The starting design is a 124-residue nanobody that sits against its target, the UPF0102 protein A2Y40_02925 from unclassified Candidatus Margulisiibacteriota, mainly through CDR3 and the framework.

Target: MTTISKNIGDSGELLASQYLTEKSYIIRETNYHSKYGEIDLIAQDADTLVFVEVKNYSKSNYISLYNAISKHKQQKIIRTAKKYLLDKQIADMPSRFDVVLFEEGHFIEHIEGAFFI

Starting design: QVQLVESGGGLVQPGGSLRLSCAASGFTSNIDEMAWFRQAPGKEREGVSWLSISDGSTTYVDSVKDRFTISRHNANNTVYLQMNMLKPEDTAIYYCAAFVRRLEGGRRVTRGYWGQGTQVTVSS

Backbone model:
């Protein structure tokens, strides 16, 4: 039932999964955890592995746009991604870190390659 | 062909030291980060140490902090892991990793590469 995705309180991860699937991404993992941190979504865009951070803002302002991801949070995501790659024995496959932004359940922006390792 | 070749593994008594080396070859662009990972028998693979090539910063997992030191030779793509005060818990296959940042189709991507590993055994 797709009406759930329009309700206030829907998880940003569900919204992002729907958005990415509509763009023909394959969702490989959700809420992937490690002792280093966590990744909201792990997806694949053709031959590229994509580690996704999802933000669902309740109110849009310039502060919200600049609160996307701290350096500390980026490092946790990066370490978790490296563990994923090693655990899956993935080598010489391009990977990137994306951010998908929603405001009260409405799509705002998909930032591809928001940061590097 | 991109290659990472580890060496320096072996058998050592508790309290001893070993120095691992990782030689990287065949890269067409600069390596951005090199790292050591390990996998102990029956355990998940874990990160051990990371070295950023651009700024020289280092990071260690807590269990090896103050005992292991990652370093590199400035003139080549060789990274070292100096392992001191070794414990039986450090017994593992140690893997070298390298990460390269690229722009592919206008997108920021990273490619990772792994070596075959070298065995370290700490036993009395």
């Amino acid at each position: 039932m797709t009406t759930i995705s329009k309700n206030i309180g829907d998880s940003g991860e569900l919204l992002a999964s729907q958005y990415l699937t509509e763009k023909s991404y394959i969702i490989r993992e959700t809420n992937y955890h490690s002792k280093y941190g966590e990744i909201d979504l792990i997806a694949q865009d053709a031959d590229t592995l994509v580690f996704v951070e999802v933000k669902n803002y309740s109110k849009s302002n310039y502060i919200s746009l600049y609160n996307a991801i701290s350096k500390h949070k980026q490092q946790k995501i990066i370490r978790t991604a490296k563990k994923y790659l090693l655990d899956k024995q993935i080598a010489d496959m391009p990977s990137r870190f994306d951010v998908v932004l929603f405001e009260e359940g409405h799509f705002i922006e998909h930032i591809e390659g928001a940061f590097f390792i | 062909q991109v290659q990472l070749v580890e060496s320096g593994g072996g058998l050592v008594q508790p309290g001893g030291s070993l120095r691992l080396s990782c030689a990287a070859s065949g890269f067409t662009s600069n390596i951005d980060e090199m790292a050591w990972f390990r996998q102990a028998p029956g355990k998940e693979r874990e990160g051990v140490s990371w070295l950023s090539i651009s700024d020289g910063s280092t990071t260690y997992v807590d269990s090896v902090k103050d005992r292991f030191t990652i370093s590199r030779h400035n003139a080549n793509n060789t990274v070292y892991l100096q392992m001191n005060m070794l414990k039986p818990e450090d017994t593992a296959i140690y893997y070298c990793a390298a990460f390269v940042r690229r722009l592919e189709g206008g997108r920021r991507v990273t490619r990772g590469y792994w070596g075959q590993g070298t065995q370290v055994t700490v036993s009395s």

Numbering runs sequentially along each chain, without an antibody scheme. In CDR3, Thr110 and Gly112 make backbone hydrogen bonds with target Ser95 and Asp92, while Val109 and Arg111 rest against target Pro94. Framework Phe37 and Trp114 meet Leu86 on a target helix, and CDR1 Glu33 forms a salt bridge with target Lys82. All structures and effects on binding here are computed estimates, untested by experiment. Each round mutates the baseline, the best design so far.

Q: Can we regard Y113F as beneficial for engaging the target?

A: No, it is predicted to make little difference, so the baseline stays. Removing this CDR3 hydroxyl costs a hydrogen bond to target Asp92, but the ring still lies against that residue. The bond apparently contributes little.

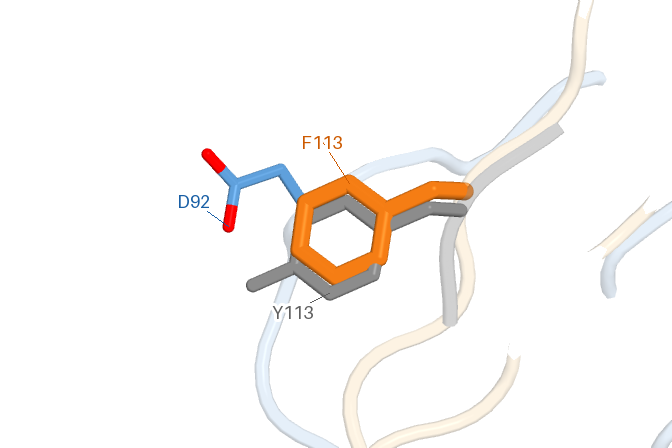
Y113F beside target Asp92, with the old side chain gray, the new one orange and the target blue. Dashes in these pictures mark polar contacts in a single prediction; the text counts only contacts that most of the models share.

Q: Can you tell me whether R107S improves affinity?

A: Yes, predicted affinity improves, and the mutation is kept. CDR3 Arg107 forms salt bridges with target Asp45 and Glu112, but also sits near the positively charged target Arg96. Serine only grazes this patch. Relief from repulsion may outweigh the lost bridges.

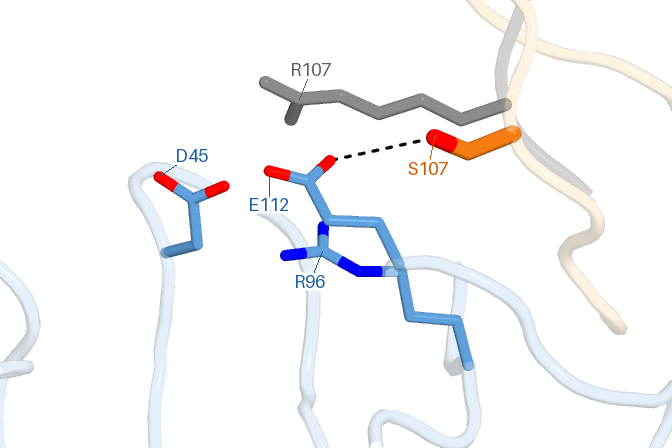
R107S with target Asp45, Arg96 and Glu112.

Q: Do E104F, R111K and Y113H together make the binder less effective?

A: Yes, it is predicted to be far less effective. In the baseline CDR3, Glu104 brushes target Pro94, while Arg111 and Tyr113 both bond to target Asp92. The variant cannot be placed reliably. Lysine and histidine may fail to reproduce those bonds, but we cannot blame any one mutation.

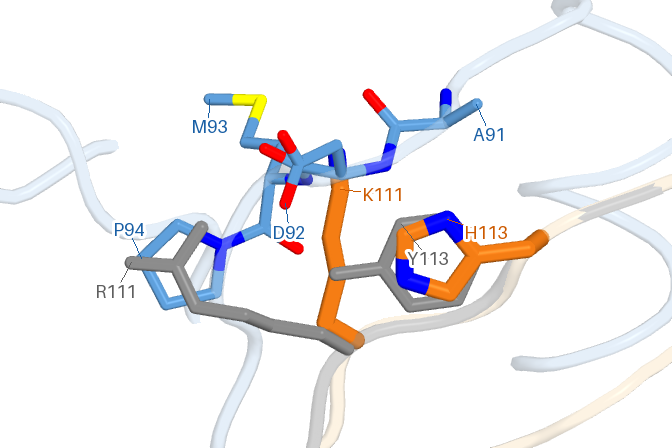
R111K and Y113H laid onto the earlier pose, with target Ala91 through Pro94.

Q: Assume we introduce V109S, R111W and G112N. Is binding predicted to drop?

A: Yes, it is predicted to drop sharply. The original CDR3 residues hold the target stretch from Asp92 to Ser95 through packing, hydrogen bonds and a salt bridge. No dependable pose emerges, so lost nonpolar contact, lost charge and added bulk all remain possible causes.

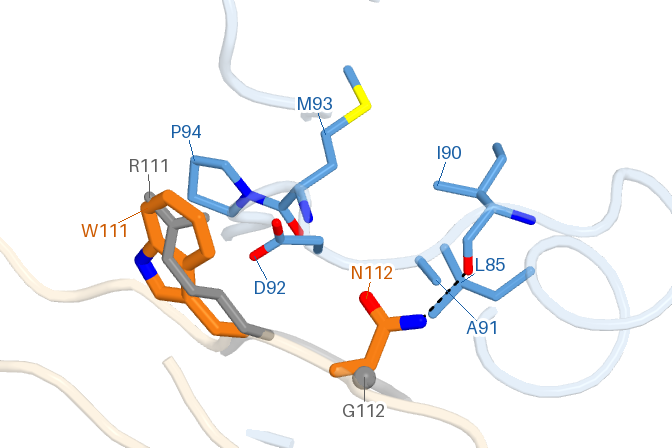
R111W and G112N with target Leu85 and Ile90 through Pro94.

Q: Hypothetically, would F99Q, V109H and G112R make binding worse or better?

A: Far worse, by prediction. In the baseline, CDR3 Phe99 leans on target Lys82, Val109 on target Pro94 and Ser95, and Gly112 bonds to the target backbone. Polar or larger replacements could upset this close fit, though the new placement is too uncertain to show how.

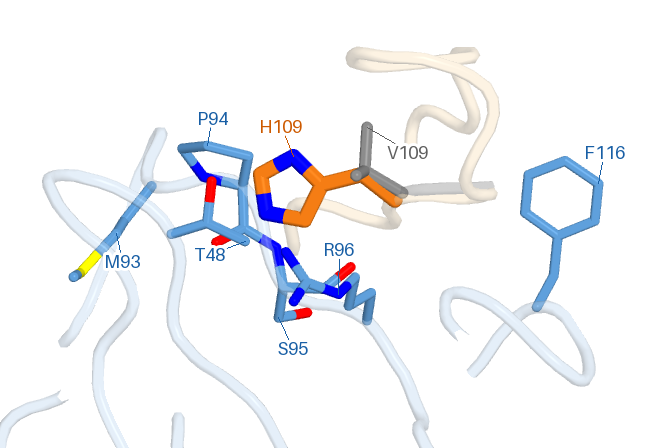
V109H laid onto the earlier pose, near target Pro94, Ser95 and Phe116.

Q: What impact do S107G, T110I and G112M have on binding strength?

A: Computed binding strength decreases greatly. Binder Ser107 has little contact to lose, whereas Thr110 and Gly112 pair with the target backbone, and Thr110 also bonds to target Ile117. Losing threonine's hydroxyl or glycine's compactness might explain why no convincing pose results.

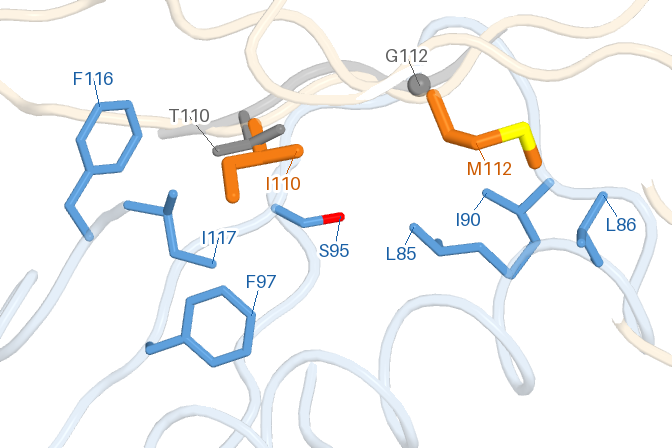
T110I and G112M near target Leu85, Ser95 and Ile117.

Q: Can R108P be regarded as beneficial?

A: Yes, it is predicted to benefit binding, and it joins the baseline. CDR3 Arg108 hydrogen-bonds to the backbone of target Gly113. Proline gives up that bond and contact with target Phe115, but stays against target Gly113 and Phe116, while binder Arg101 gains a hydrogen bond to target Ile117. Proline's ring may stiffen the loop in a useful shape.

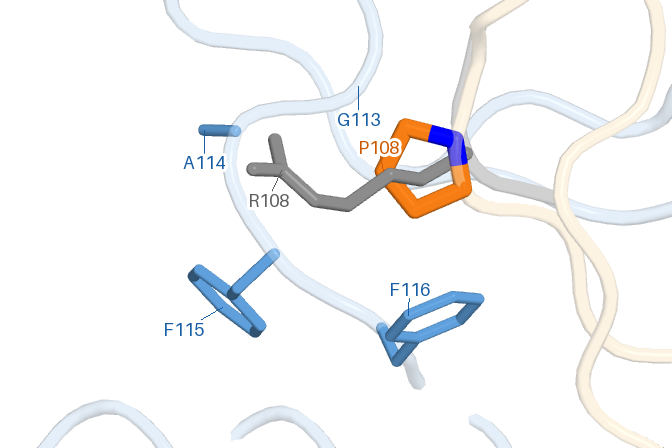
R108P with target Gly113 through Phe116.

Q: Could you tell me whether E104R improves affinity?

A: No, predicted affinity drops steeply. CDR3 Glu104 only skims target Pro94, and arginine likewise skims target Pro94 and Thr48. Elsewhere, binder Glu46 loses its salt bridge with target Lys35, while binder Thr59 gains a hydrogen bond to target Arg79. These contacts do not readily explain so large a loss.

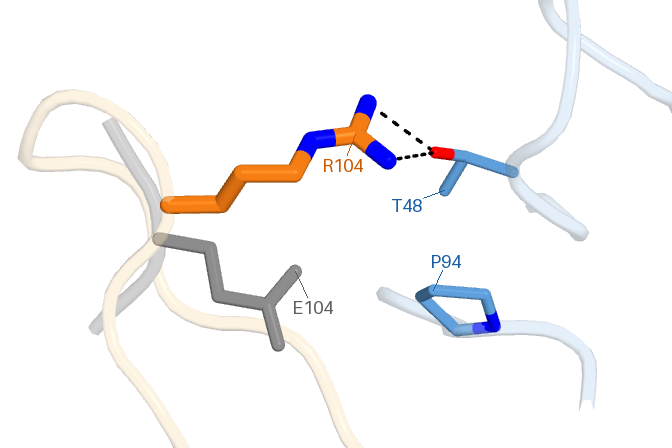
E104R with target Thr48 and Pro94.

Q: Does G112R alone render the binder less effective?

A: Yes, far less effective in the prediction. Binder Gly112 lies backbone to backbone with target Asp92, and with arginine the binder finds no trustworthy placement. The site probably lacks room for a long side chain, or needs a backbone shape that glycine adopts easily.

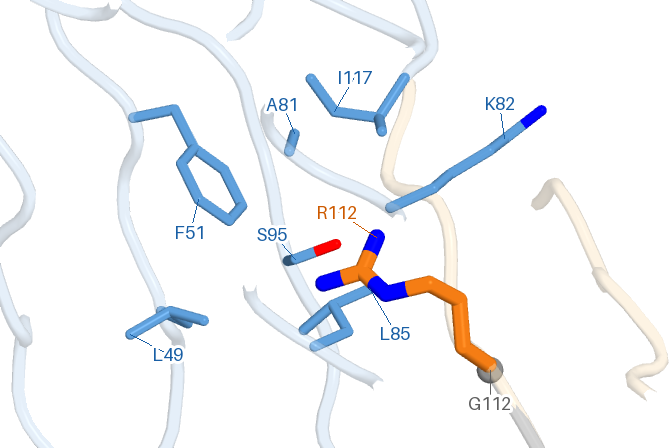
G112R laid onto the earlier pose, near target Phe51, Lys82, Leu85 and Ile117.

Q: Suppose we introduce V109G. Is binding expected to drop?

A: Yes, a large drop is expected. Binder Val109 covers target Pro94 and Ser95, and the glycine variant has no well-defined pose. Removing the side chain likely sacrifices nonpolar packing and loosens the loop.

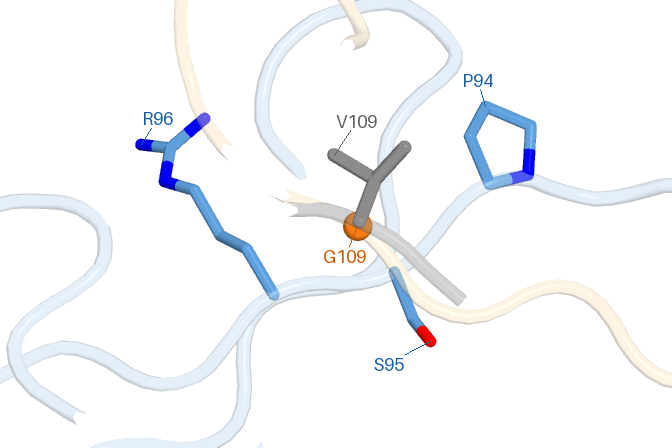
V109G with target Pro94, Ser95 and Arg96.

Q: Would S29F, D32N and Y113E make binding worse or better?

A: Better, as modelled, and all three are carried forward. CDR1 positions 29 and 32 make no lasting target contact before or after, and binder Glu113 abandons tyrosine's hold on target Asp92. The pose shifts: framework Phe37 reaches target Ala91, Glu44 trades target Lys83 for Gln89, and Arg45 leaves target Leu86. The new seating may explain the gain, but no single mutation can take credit.

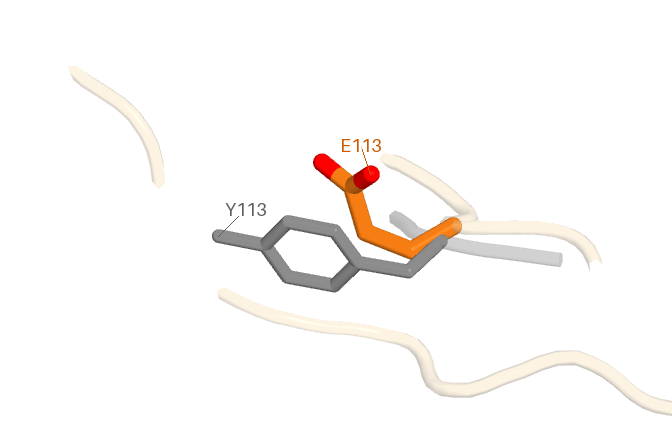
Y113E, with the old binder laid onto the new pose.

Q: How does E104S affect binding strength?

A: Predicted binding strength decreases. Binder Glu104 makes glancing contact with target Pro94, and serine makes equally faint contact with target Thr48. CDR2 Thr58 also loses its backbone hydrogen bond to target Arg79. Glutamate may help indirectly, through charge or loop shape.

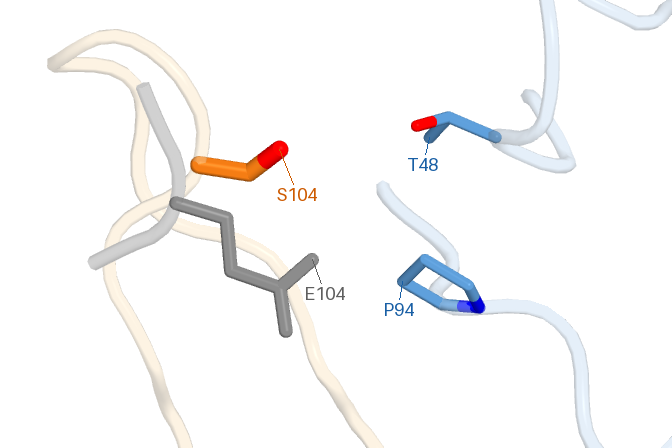
E104S with target Thr48 and Pro94.

Q: Can we call T110E beneficial for engaging the target?

A: No, it is predicted to be highly detrimental. Binder Thr110 pairs with the backbone of Ser95 in a target strand and nestles against target Ile117. Glutamate leaves the pose unresolved, plausibly because a longer, charged side chain suits that nonpolar neighbor poorly.

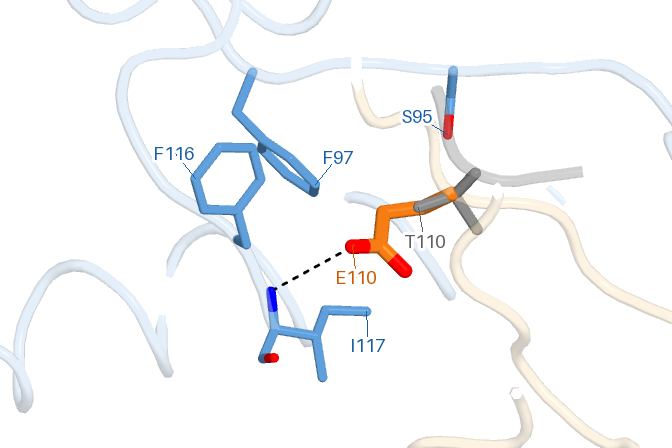
T110E with target Ser95, Phe97, Phe116 and Ile117.

Q: Would you say V109Y improves affinity?

A: No, computed affinity falls a long way. Binder Val109 fits against target Pro94, while the tyrosine variant cannot be positioned with confidence. Since glycine also fares badly, this site seems to need a side chain of moderate size.

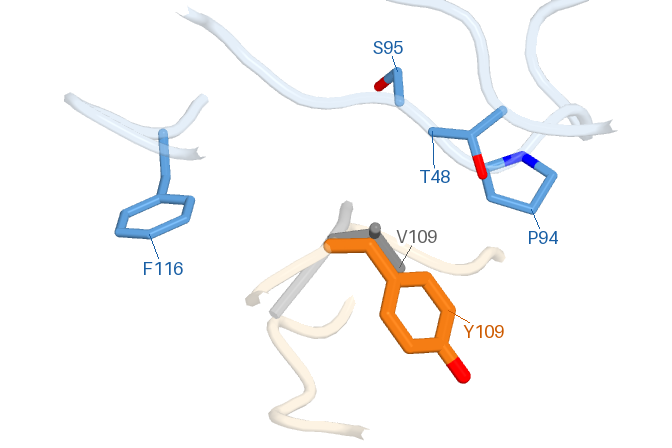
V109Y with target Thr48, Pro94, Ser95 and Phe116.

Q: Does T58M make the binder less effective?

A: No, it is predicted to be about equally effective, and the baseline stays. Both residues at this CDR2 position hydrogen-bond to target Arg79 through their backbone, which probably explains why the exchange matters little.

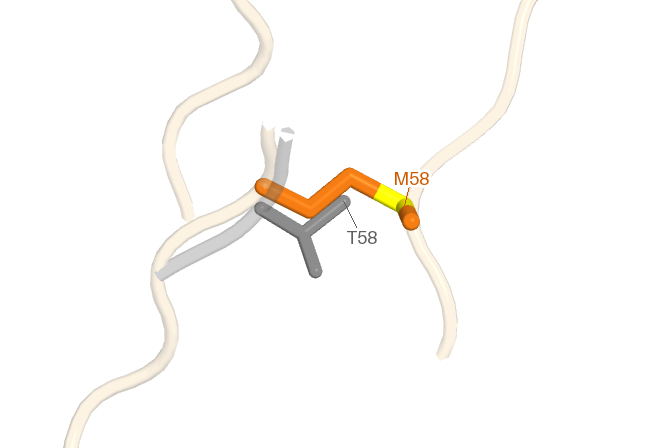
A close view of T58M.

Q: Assume we make E33D. Is binding predicted to drop?

A: Yes, it is predicted to drop. The shorter CDR1 acid keeps the salt bridge with target Lys82 and the contact with target Ile117, and binder Asn32 even gains a hydrogen bond to the latter. Glutamate's reach may give better geometry, but the contacts leave the loss unexplained.

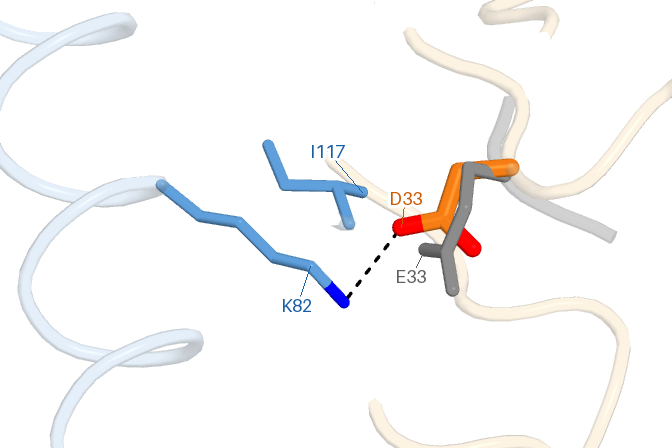
E33D with target Lys82 and Ile117.

Q: Hypothetically, would S107R, P108R and E113Y make binding worse or better?

A: Far worse, by prediction. Restoring these starting CDR3 residues shifts the pose. Arg107 regains its salt bridges and its closeness to target Arg96, Arg108 replaces proline against target Phe116, and Tyr113 and Gly112 bond to target Asp92 again. Framework Arg45 loses a salt bridge to that aspartate. The CDR1 mutations alone apparently cannot sustain the gains.

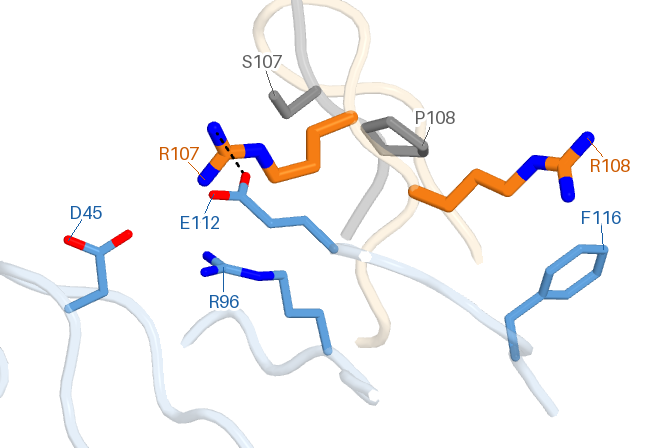
P108R and S107R with target Asp45, Arg96, Glu112 and Phe116.

The best design overall carries S29F, D32N, R107S, R108P and Y113E. It is predicted to bind far better than the start, with a confidently modelled interface.

Final design: QVQLVESGGGLVQPGGSLRLSCAASGFTFNINEMAWFRQAPGKEREGVSWLSISDGSTTYVDSVKDRFTISRHNANNTVYLQMNMLKPEDTAIYYCAAFVRRLEGGSPVTRGEWGQGTQVTVSS

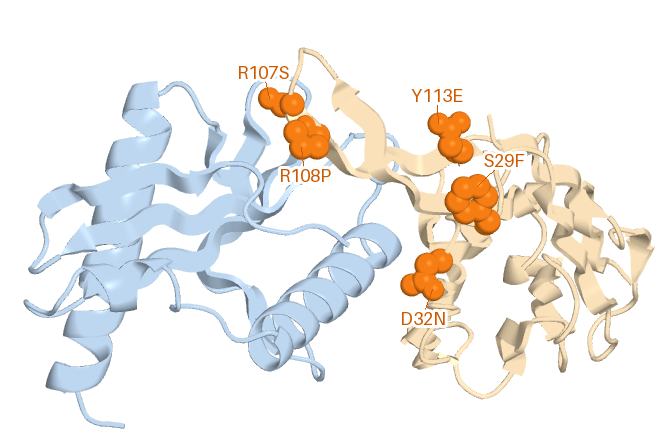
The final complex, with the target pale blue, the binder pale orange and side chains that differ from the start as orange spheres.

For this target, the predictions favor a closely fitted CDR3: proline at 108 against target Phe116, a modest nonpolar valine at 109 and arginine at 111 against target Pro94, and compact threonine at 110 along target Ser95 and Ile117. Around it, binder Phe37, Trp50, Val61 and Trp114 supply nonpolar cover for target Leu85, Leu86 and Ala91, and Arg45 pairs with target Asp92, although no round tests those five positions. Opposite target Lys82, binder position 33 does better with glutamate than aspartate.

The predictions also favor keeping binder Glu104 despite its sparse contacts, and Gly112, though that is tested only in the earlier pose. They argue against arginine at binder positions 104, 107, 108 and 112, glycine or tyrosine at 109, and glutamate at 110. Along this loop, fit appears to matter more than extra salt bridges or hydrogen bonds.